Interviewer: The target is a bacterial glutaredoxin: MNAKVIVYSTPSCPWCKRAKDYFKTNGIPFKDFDVSKDKAKAEEMVKKSGQMGVPVITIGSQVIVGFDKSKIDNLLGIH

The starting nanobody, numbered sequentially rather than by an antibody scheme, is: EVQLLESGGGEVQPGGSLRLSCAASGFTISKRSMSWYRQAPGKQREWVSTIWVDGWTFYAESVKGRFTISRDNAKNTLYLQMSSLRAEDTAVYYCARPQDEDEFFHFGTELVWGQGTLVTVKP

The two are predicted to dock like this:
């Protein structure tokens, strides 16, 4: 299955954990990249989002900085 | 008491170079991620560059290839070497680090800021 949700995260990031837990609870498959251990993925995150903060969540072509639940729900059709 | 003190700003011609310094006190800069931000007149503060604890460096696309972030741990000082300067680089430049001890910035993290140093690129 080609995942449409990507999370750029670090292990110590509380909002990253909250976002990942939300996707798991709603049965949404996602890829998780630990940017603290992967410079290439950290650079990818910065290129997509223009900034250094985590989480960065991509849903298709949309880039979301932080855990914006409203926007995520809208993009994924979650009520 | 944590303090960040920027210096090295000034007036420079297009295509010129400057090196900014950020003297840190109250903490050891080699144990923290450190960043440069800038704020042009009438604009929001924007991220420029970050050096991570383990020495990885990151740059905003607009400055990549022209600016270099570095640090001198013996002097507890962060640097930004700027070259090929352009009019759009005119801004007050700030150094910053996360308030907490996280090695990476995360959403909701407050930053500790310096006072800023003005860089003006003139014709």
């Amino acid at each position: 299955m080609n995942a449409k949700v990507i999370v750029y995260s670090t292990p110590s990031c509380p909002w990253c954990k909250r976002a990942k837990d939300y996707f798991k609870t709603n049965g949404i498959p996602f890829k998780d990249f630990d940017v603290s251990k992967d410079k290439a993925k950290a650079e990818e995150m910065v290129k997509k989002s223009g900034q250094m903060g985590v989480p960065v969540i991509t849903i298709g072509s949309q880039v979301i900085v932080g855990f914006d639940k409203s926007k995520i729900d809208n993009l994924l059709g979650i009520h | 008491e944590v303090q960040l003190l920027e210096s090295g700003g000034g007036e420079v011609q297009p295509g010129g170079s400057l090196r900014l310094s950020c003297a840190a006190s109250g903490f050891t800069i080699s144990k923290r991620s450190m960043s440069w931000y800038r704020q042009a007149p009438g604009k929001q503060r924007e991220w420029v560059s970050t050096i991570w604890v383990d020495g990885w460096t990151f740059y905003a696309e607009s400055v990549k290839g022209r600016f270099t972030i570095s640090r001198d741990n013996a002097k507890n000082t962060l640097y930004l070497q700027m070259s090929s300067l352009r009019a759009e680089d005119t801004a007050v430049y700030y150094c910053a680090r996360p308030q907490d001890e996280d090695e990476f910035f995360h959403f909701g993290t407050e930053l500790v800021w310096g006072q800023g140093t003005l860089v003006t690129v003139k014709p």

Designer: Every structure and outcome here comes from computation, with no affinity measured.

Interviewer: What would you expect T50Y with F58W to do to binding strength?

Designer: Probably weaken it greatly. In the starting binder, T50 rests on target M52, and F58 lies against target K39, A42, E43 and M52. This candidate has no reliably modelled pose, so crowding by the two larger side chains is only a guess.

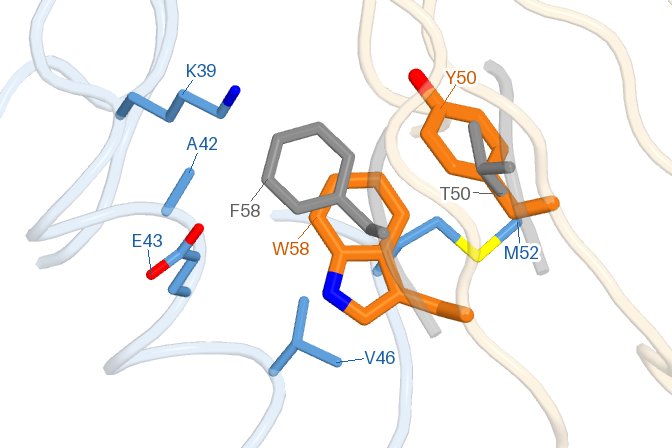
T50Y and F58W near target K39, E43 and M52, with old side chains gray, new ones orange and target residues blue. These views use one predicted model apiece and draw its polar contacts as dashes; the text counts only contacts that most of the models share.

Interviewer: Weaker or stronger: the binder with F58M and F105R?

Designer: Neither, by prediction, so the parent sequence stays. M58 trades target K39 and M52 for V46. R105 keeps the hydrogen bond to target V54, which joins two backbones and so needs no particular side chain.

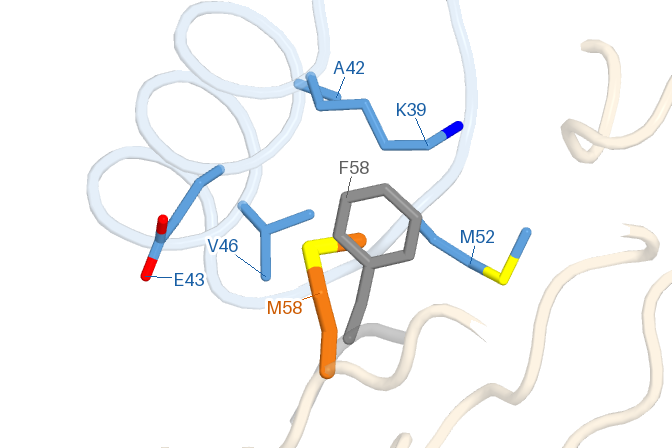
F58M beside target K39, A42, E43, V46 and M52.

Interviewer: Would W52L, W56F and F107Q be a gain or a loss for binding?

Designer: A predicted gain, and all three enter the parent sequence. L52 leaves target V35 and S36 for K39, while F56 keeps target K39 and exchanges D38 for E43. Q107 retains the old contacts and adds a hydrogen bond to the backbone of target F67. Binder D54 also gains a salt bridge to target K39, perhaps because its neighbours are smaller, but no single mutation can take the credit.

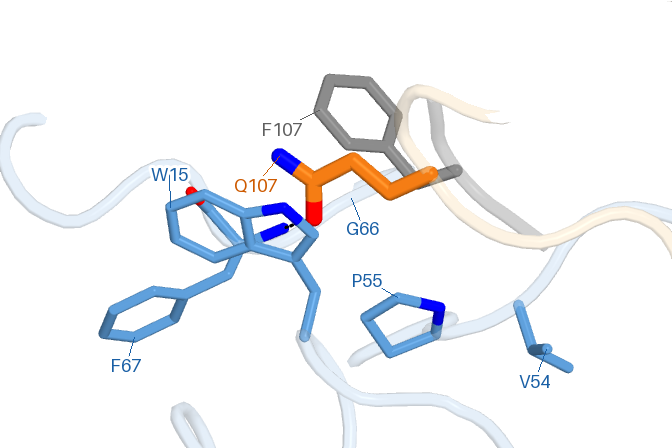
F107Q among target W15, V54, G66 and F67.

Interviewer: Would D54Q, F56Y and D102T likely compromise the binder's hold?

Designer: Yes, a looser hold is predicted. Neutral Q54 loses the salt bridge to target K39, Y56 leaves target E43, and T102 gives up a hydrogen bond to target S12. Losing the charge pair plausibly contributes.

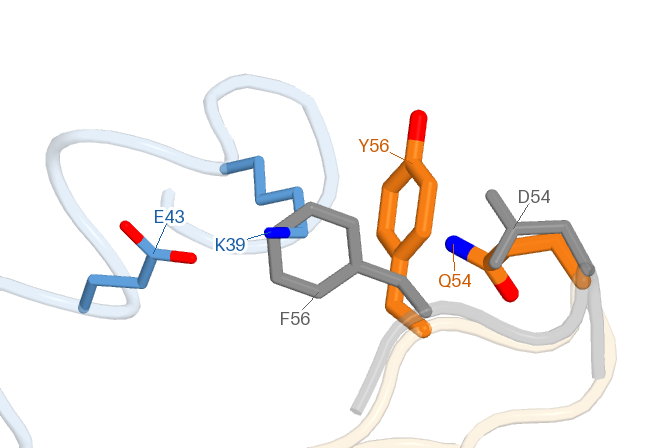
D54Q and F56Y beside target K39 and E43.

Interviewer: What should F56R and F104Y do to binding, if anything?

Designer: Probably weaken it. R56 puts a positive charge beside target K39, and binder D54 loses its salt bridge there, which suggests an electrostatic mismatch. Y104 loses target A42 and M45, a nonpolar spot that may not suit its hydroxyl.

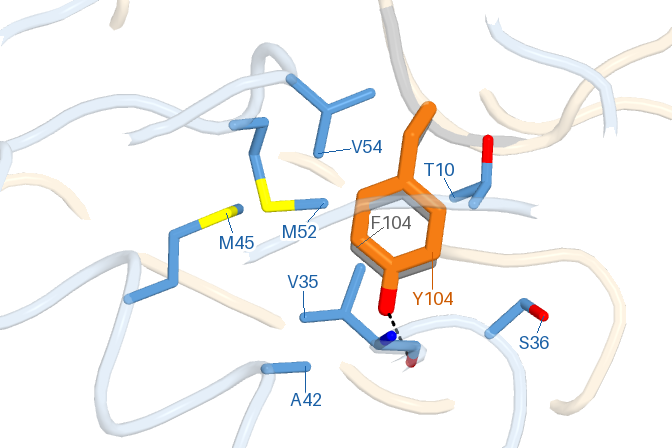
F104Y among target T10, V35, A42, M45 and M52.

Interviewer: Is the binder weaker or stronger with T50E and D54H?

Designer: Much weaker, as modelled. E50 still meets target M52, but a carboxylate against methionine probably sheds water without gaining a charge partner. H54 also drops the salt bridge to target K39.

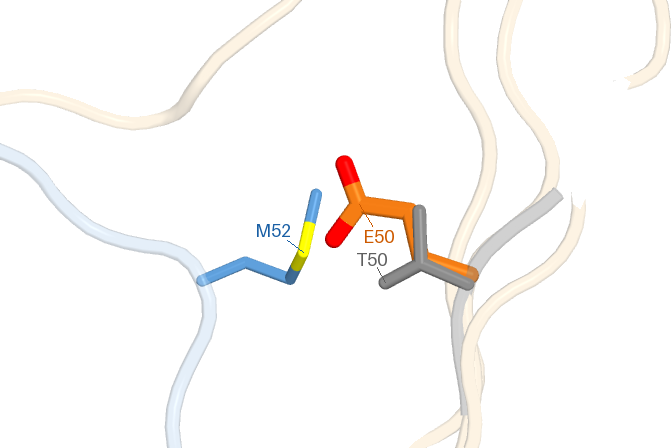
T50E beside target M52.

Interviewer: Gain or loss: F58S, Y59E and Q107Y?

Designer: A large predicted loss. Small, polar S58 abandons the ring's contacts with target A42, E43 and M52. Y107 reaches target V65 but loses W15 and the hydrogen bond to F67. Binder Y59 only grazes the target in the parent sequence, and E59 makes no lasting contact.

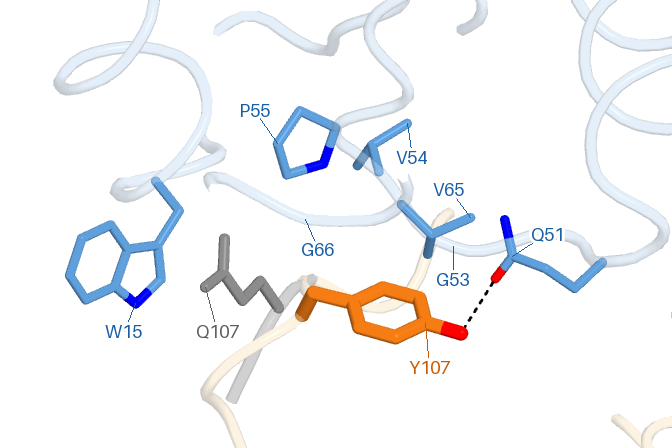
Q107Y near target W15, V54, V65 and G66.

Interviewer: Would M34V with F58L loosen the hold?

Designer: Unlikely; it is predicted to tighten, and both carry forward. L58 keeps target E43 and M52 while releasing A42, and binder E61 now reaches target K47. Leucine may fit better against this helix. Binder position 34 has no steady target contact before or after, though an indirect effect remains possible.

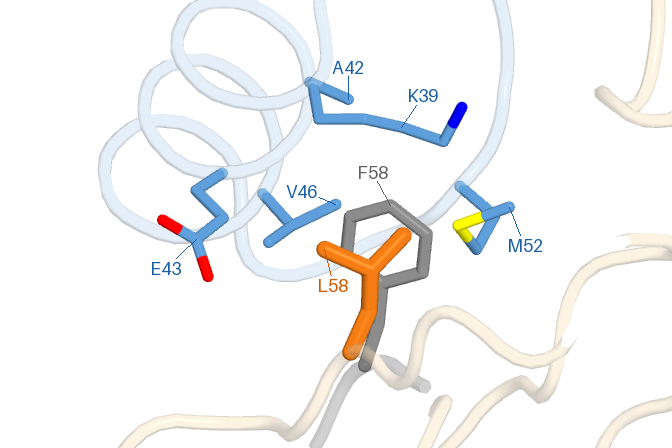
F58L beside target A42, E43, V46 and M52.

Interviewer: What do you expect from T50V, F56R and E103W?

Designer: Probably far weaker binding. In the parent sequence, T50 touches target M52, E103 just brushes it, and F56 spans target K39 and E43. The candidate yields no trustworthy pose, so contacts cannot explain the drop.

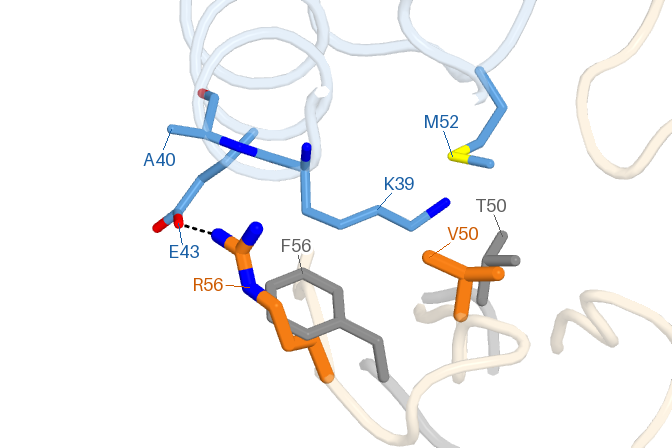
T50V and F56R near target K39, E43 and M52.

Interviewer: Weaker or stronger with D100G and F105L?

Designer: Stronger, by prediction, and this becomes the parent sequence. L105 gives up contact with target G53 but now forms backbone hydrogen bonds with target M52 as well as V54. Binder F104 also settles against target V54. Neither D100 nor G100 holds the target, although glycine's flexibility might help the binder's CDR3 loop align.

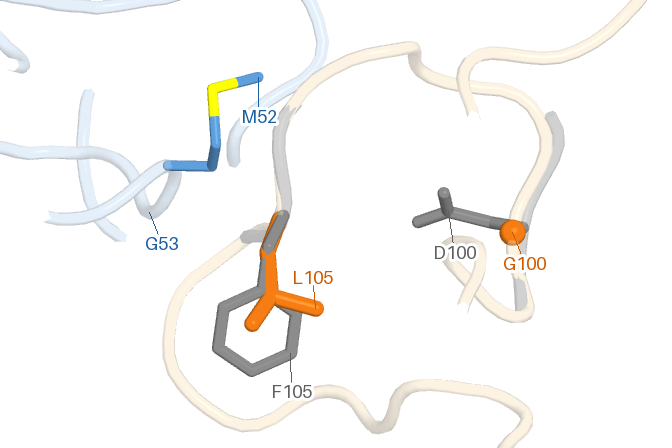
D100G and F105L with target M52 and G53.

Interviewer: Would F56Y and D102S be a gain or a loss?

Designer: Neither one, as computed, so they are left out. The Y56 hydroxyl adds a hydrogen bond to target E43, which also pairs with binder K64. S102 loses aspartate's hydrogen bonds to target T10 and S12. The effects may cancel, or both may be small.

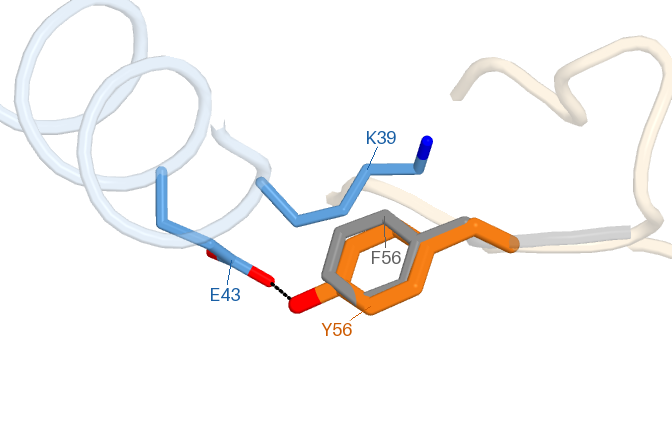
F56Y beside target K39 and E43.

Interviewer: Are L58Y, H106T and Q107W likely to compromise the hold?

Designer: Yes, severely, the prediction says. Y58 adds target A42, but T106 loses target S12 while keeping C13, and W107 lacks the hydrogen bond to target F67. Binder F104 also slips off target V54. Added bulk may shift the fit, though the mutations cannot be separated.

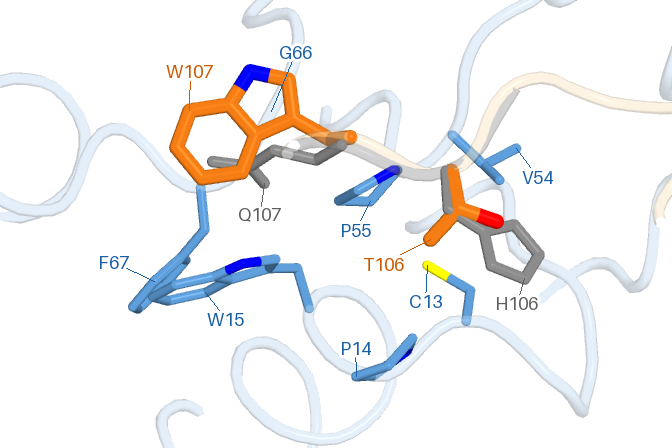
H106T and Q107W near target C13, W15, G66 and F67.

Interviewer: How would L52W, E103D and T109E affect binding?

Designer: Probably weaken it sharply. W52 keeps target K39 and adds M52, yet binder F56, L58 and E61 lose target E43, M52 and K47, respectively. The large indole may displace its neighbours. Position 103 still only skims target M52, and 109 stays off the interface.

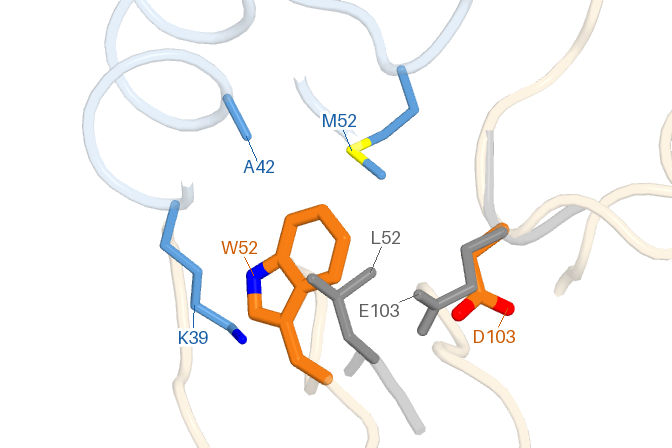
L52W and E103D with target K39, A42 and M52.

Interviewer: Weaker or stronger: D102E with F104V?

Designer: Far weaker, as predicted. E102 keeps the charge but loses the hydrogen bonds to target T10 and S12, while V104 falls short of target A42 and M45. Since the D102S candidate tolerates losing those bonds, I suspect the missing ring more.

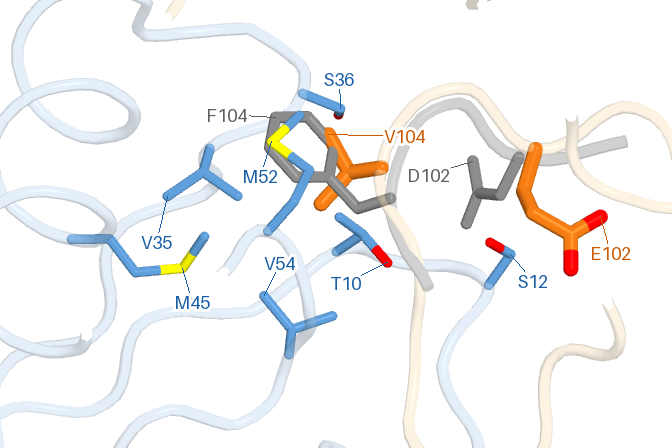
D102E and F104V among target T10, S12, V35, M45 and M52.

Interviewer: Are F56Y and Q107F a gain or a loss?

Designer: Neither is predicted, and the parent sequence stands. Y56 again hydrogen-bonds to target E43. F107 loses the bond to target F67 but keeps W15, G66 and the backbone pairing with V54. Glutamine therefore seems replaceable, at least alongside Y56.

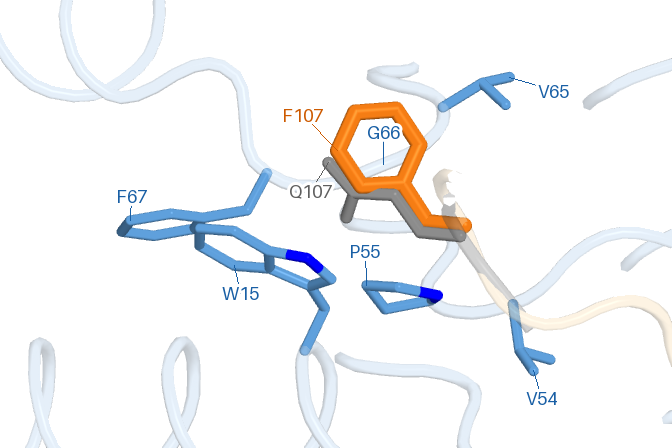
Q107F among target W15, V54, G66 and F67.

Interviewer: Would D54E and Q107V weaken the grip?

Designer: Yes, that is the prediction. E54 preserves the salt bridge to target K39, whereas V107 keeps only target W15, losing G66 and the hydrogen bonds to V54 and F67. Valine branches close to the backbone and may disturb its pairing.

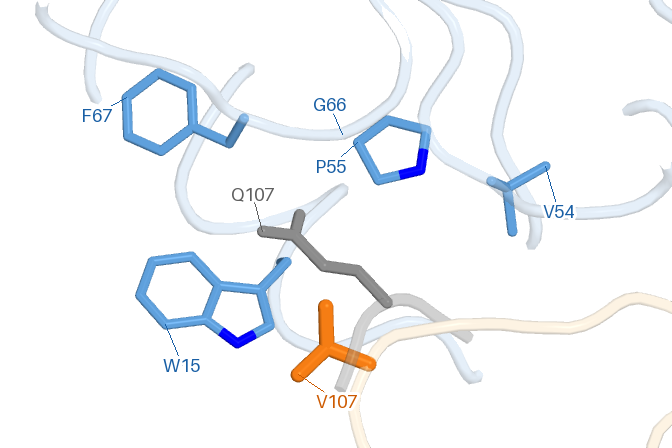
Q107V near target W15, V54, G66 and F67.

Interviewer: What would L58M and F104I do to binding strength?

Designer: Probably reduce it greatly. M58 keeps leucine's contacts and adds target A42. I104, like valine, misses target A42 and M45, and binder L105 loses its backbone bond to target M52. Being hydrophobic seems insufficient at 104 without the ring's reach.

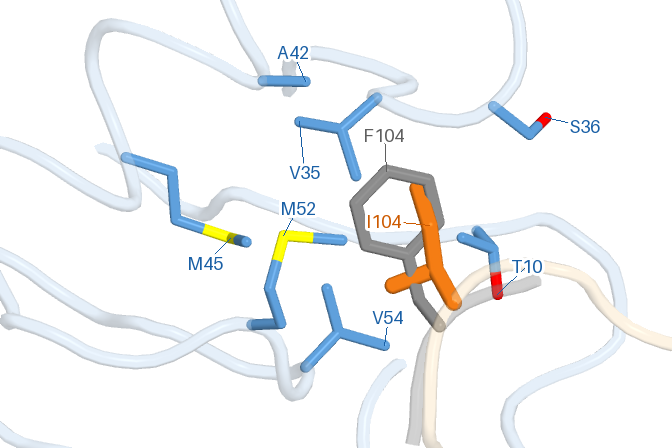
F104I among target T10, V35, A42, M45 and M52.

Interviewer: Weaker or stronger with L52R, V53S and T109E?

Designer: Neither, as modelled, so none is kept. R52 exchanges contact with target K39 for a hydrogen bond to the backbone of target V35. Binder positions 53 and 109 remain without steady contacts. That T109E is tolerated here hints that its partners, L52W or E103D, cause the earlier drop.

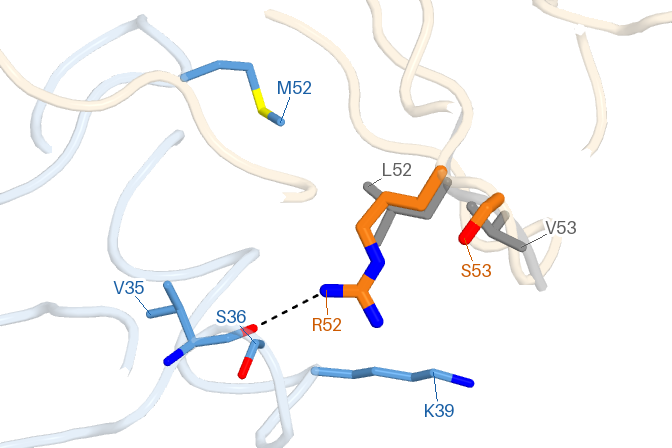
L52R and V53S near target V35, S36 and K39.

Interviewer: Which design comes out best overall?

Designer: The one carrying M34V, W52L, W56F, F58L, D100G, F105L and F107Q. It has a confidently modelled interface and is predicted to bind far better than the start. Its sequence is: EVQLLESGGGEVQPGGSLRLSCAASGFTISKRSVSWYRQAPGKQREWVSTILVDGFTLYAESVKGRFTISRDNAKNTLYLQMSSLRAEDTAVYYCARPQGEDEFLHQGTELVWGQGTLVTVKP

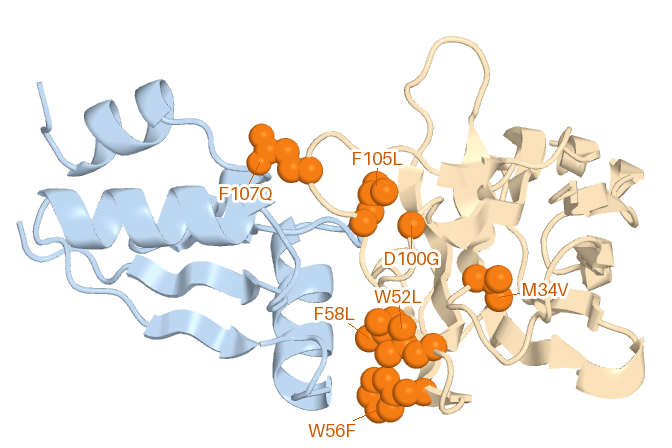
The whole final complex, with the target pale blue, the binder pale orange and side chains that differ from the start as orange spheres.

Interviewer: What does this target want from a binder?

Designer: The predictions favor a CDR3 that pairs backbone to backbone with the target, L105 with target M52 and V54, and Q107 with target V54. They favor phenylalanine at 104, reaching target T10, V35, A42, M45, M52 and V54. At 107, glutamine or phenylalanine can lie against target W15 and G66. Binder D102 and H106 cover target T10, S12 and C13.

Along the target helix bearing K39 and E43, they favor an acid at binder position 54 and moderately sized hydrophobic residues around it: leucine at 52 and 58, and phenylalanine or possibly tyrosine at 56. Binder W47 and the small T50 flank target M52.

They disfavor candidates that replace T50 or F104, remove the charge at 54, put arginine at 56 or valine at 107, or place tryptophan at 52 or 58. Serine at 58 also looks unpromising. Every candidate combines mutations, so each of these single-position preferences remains an inference.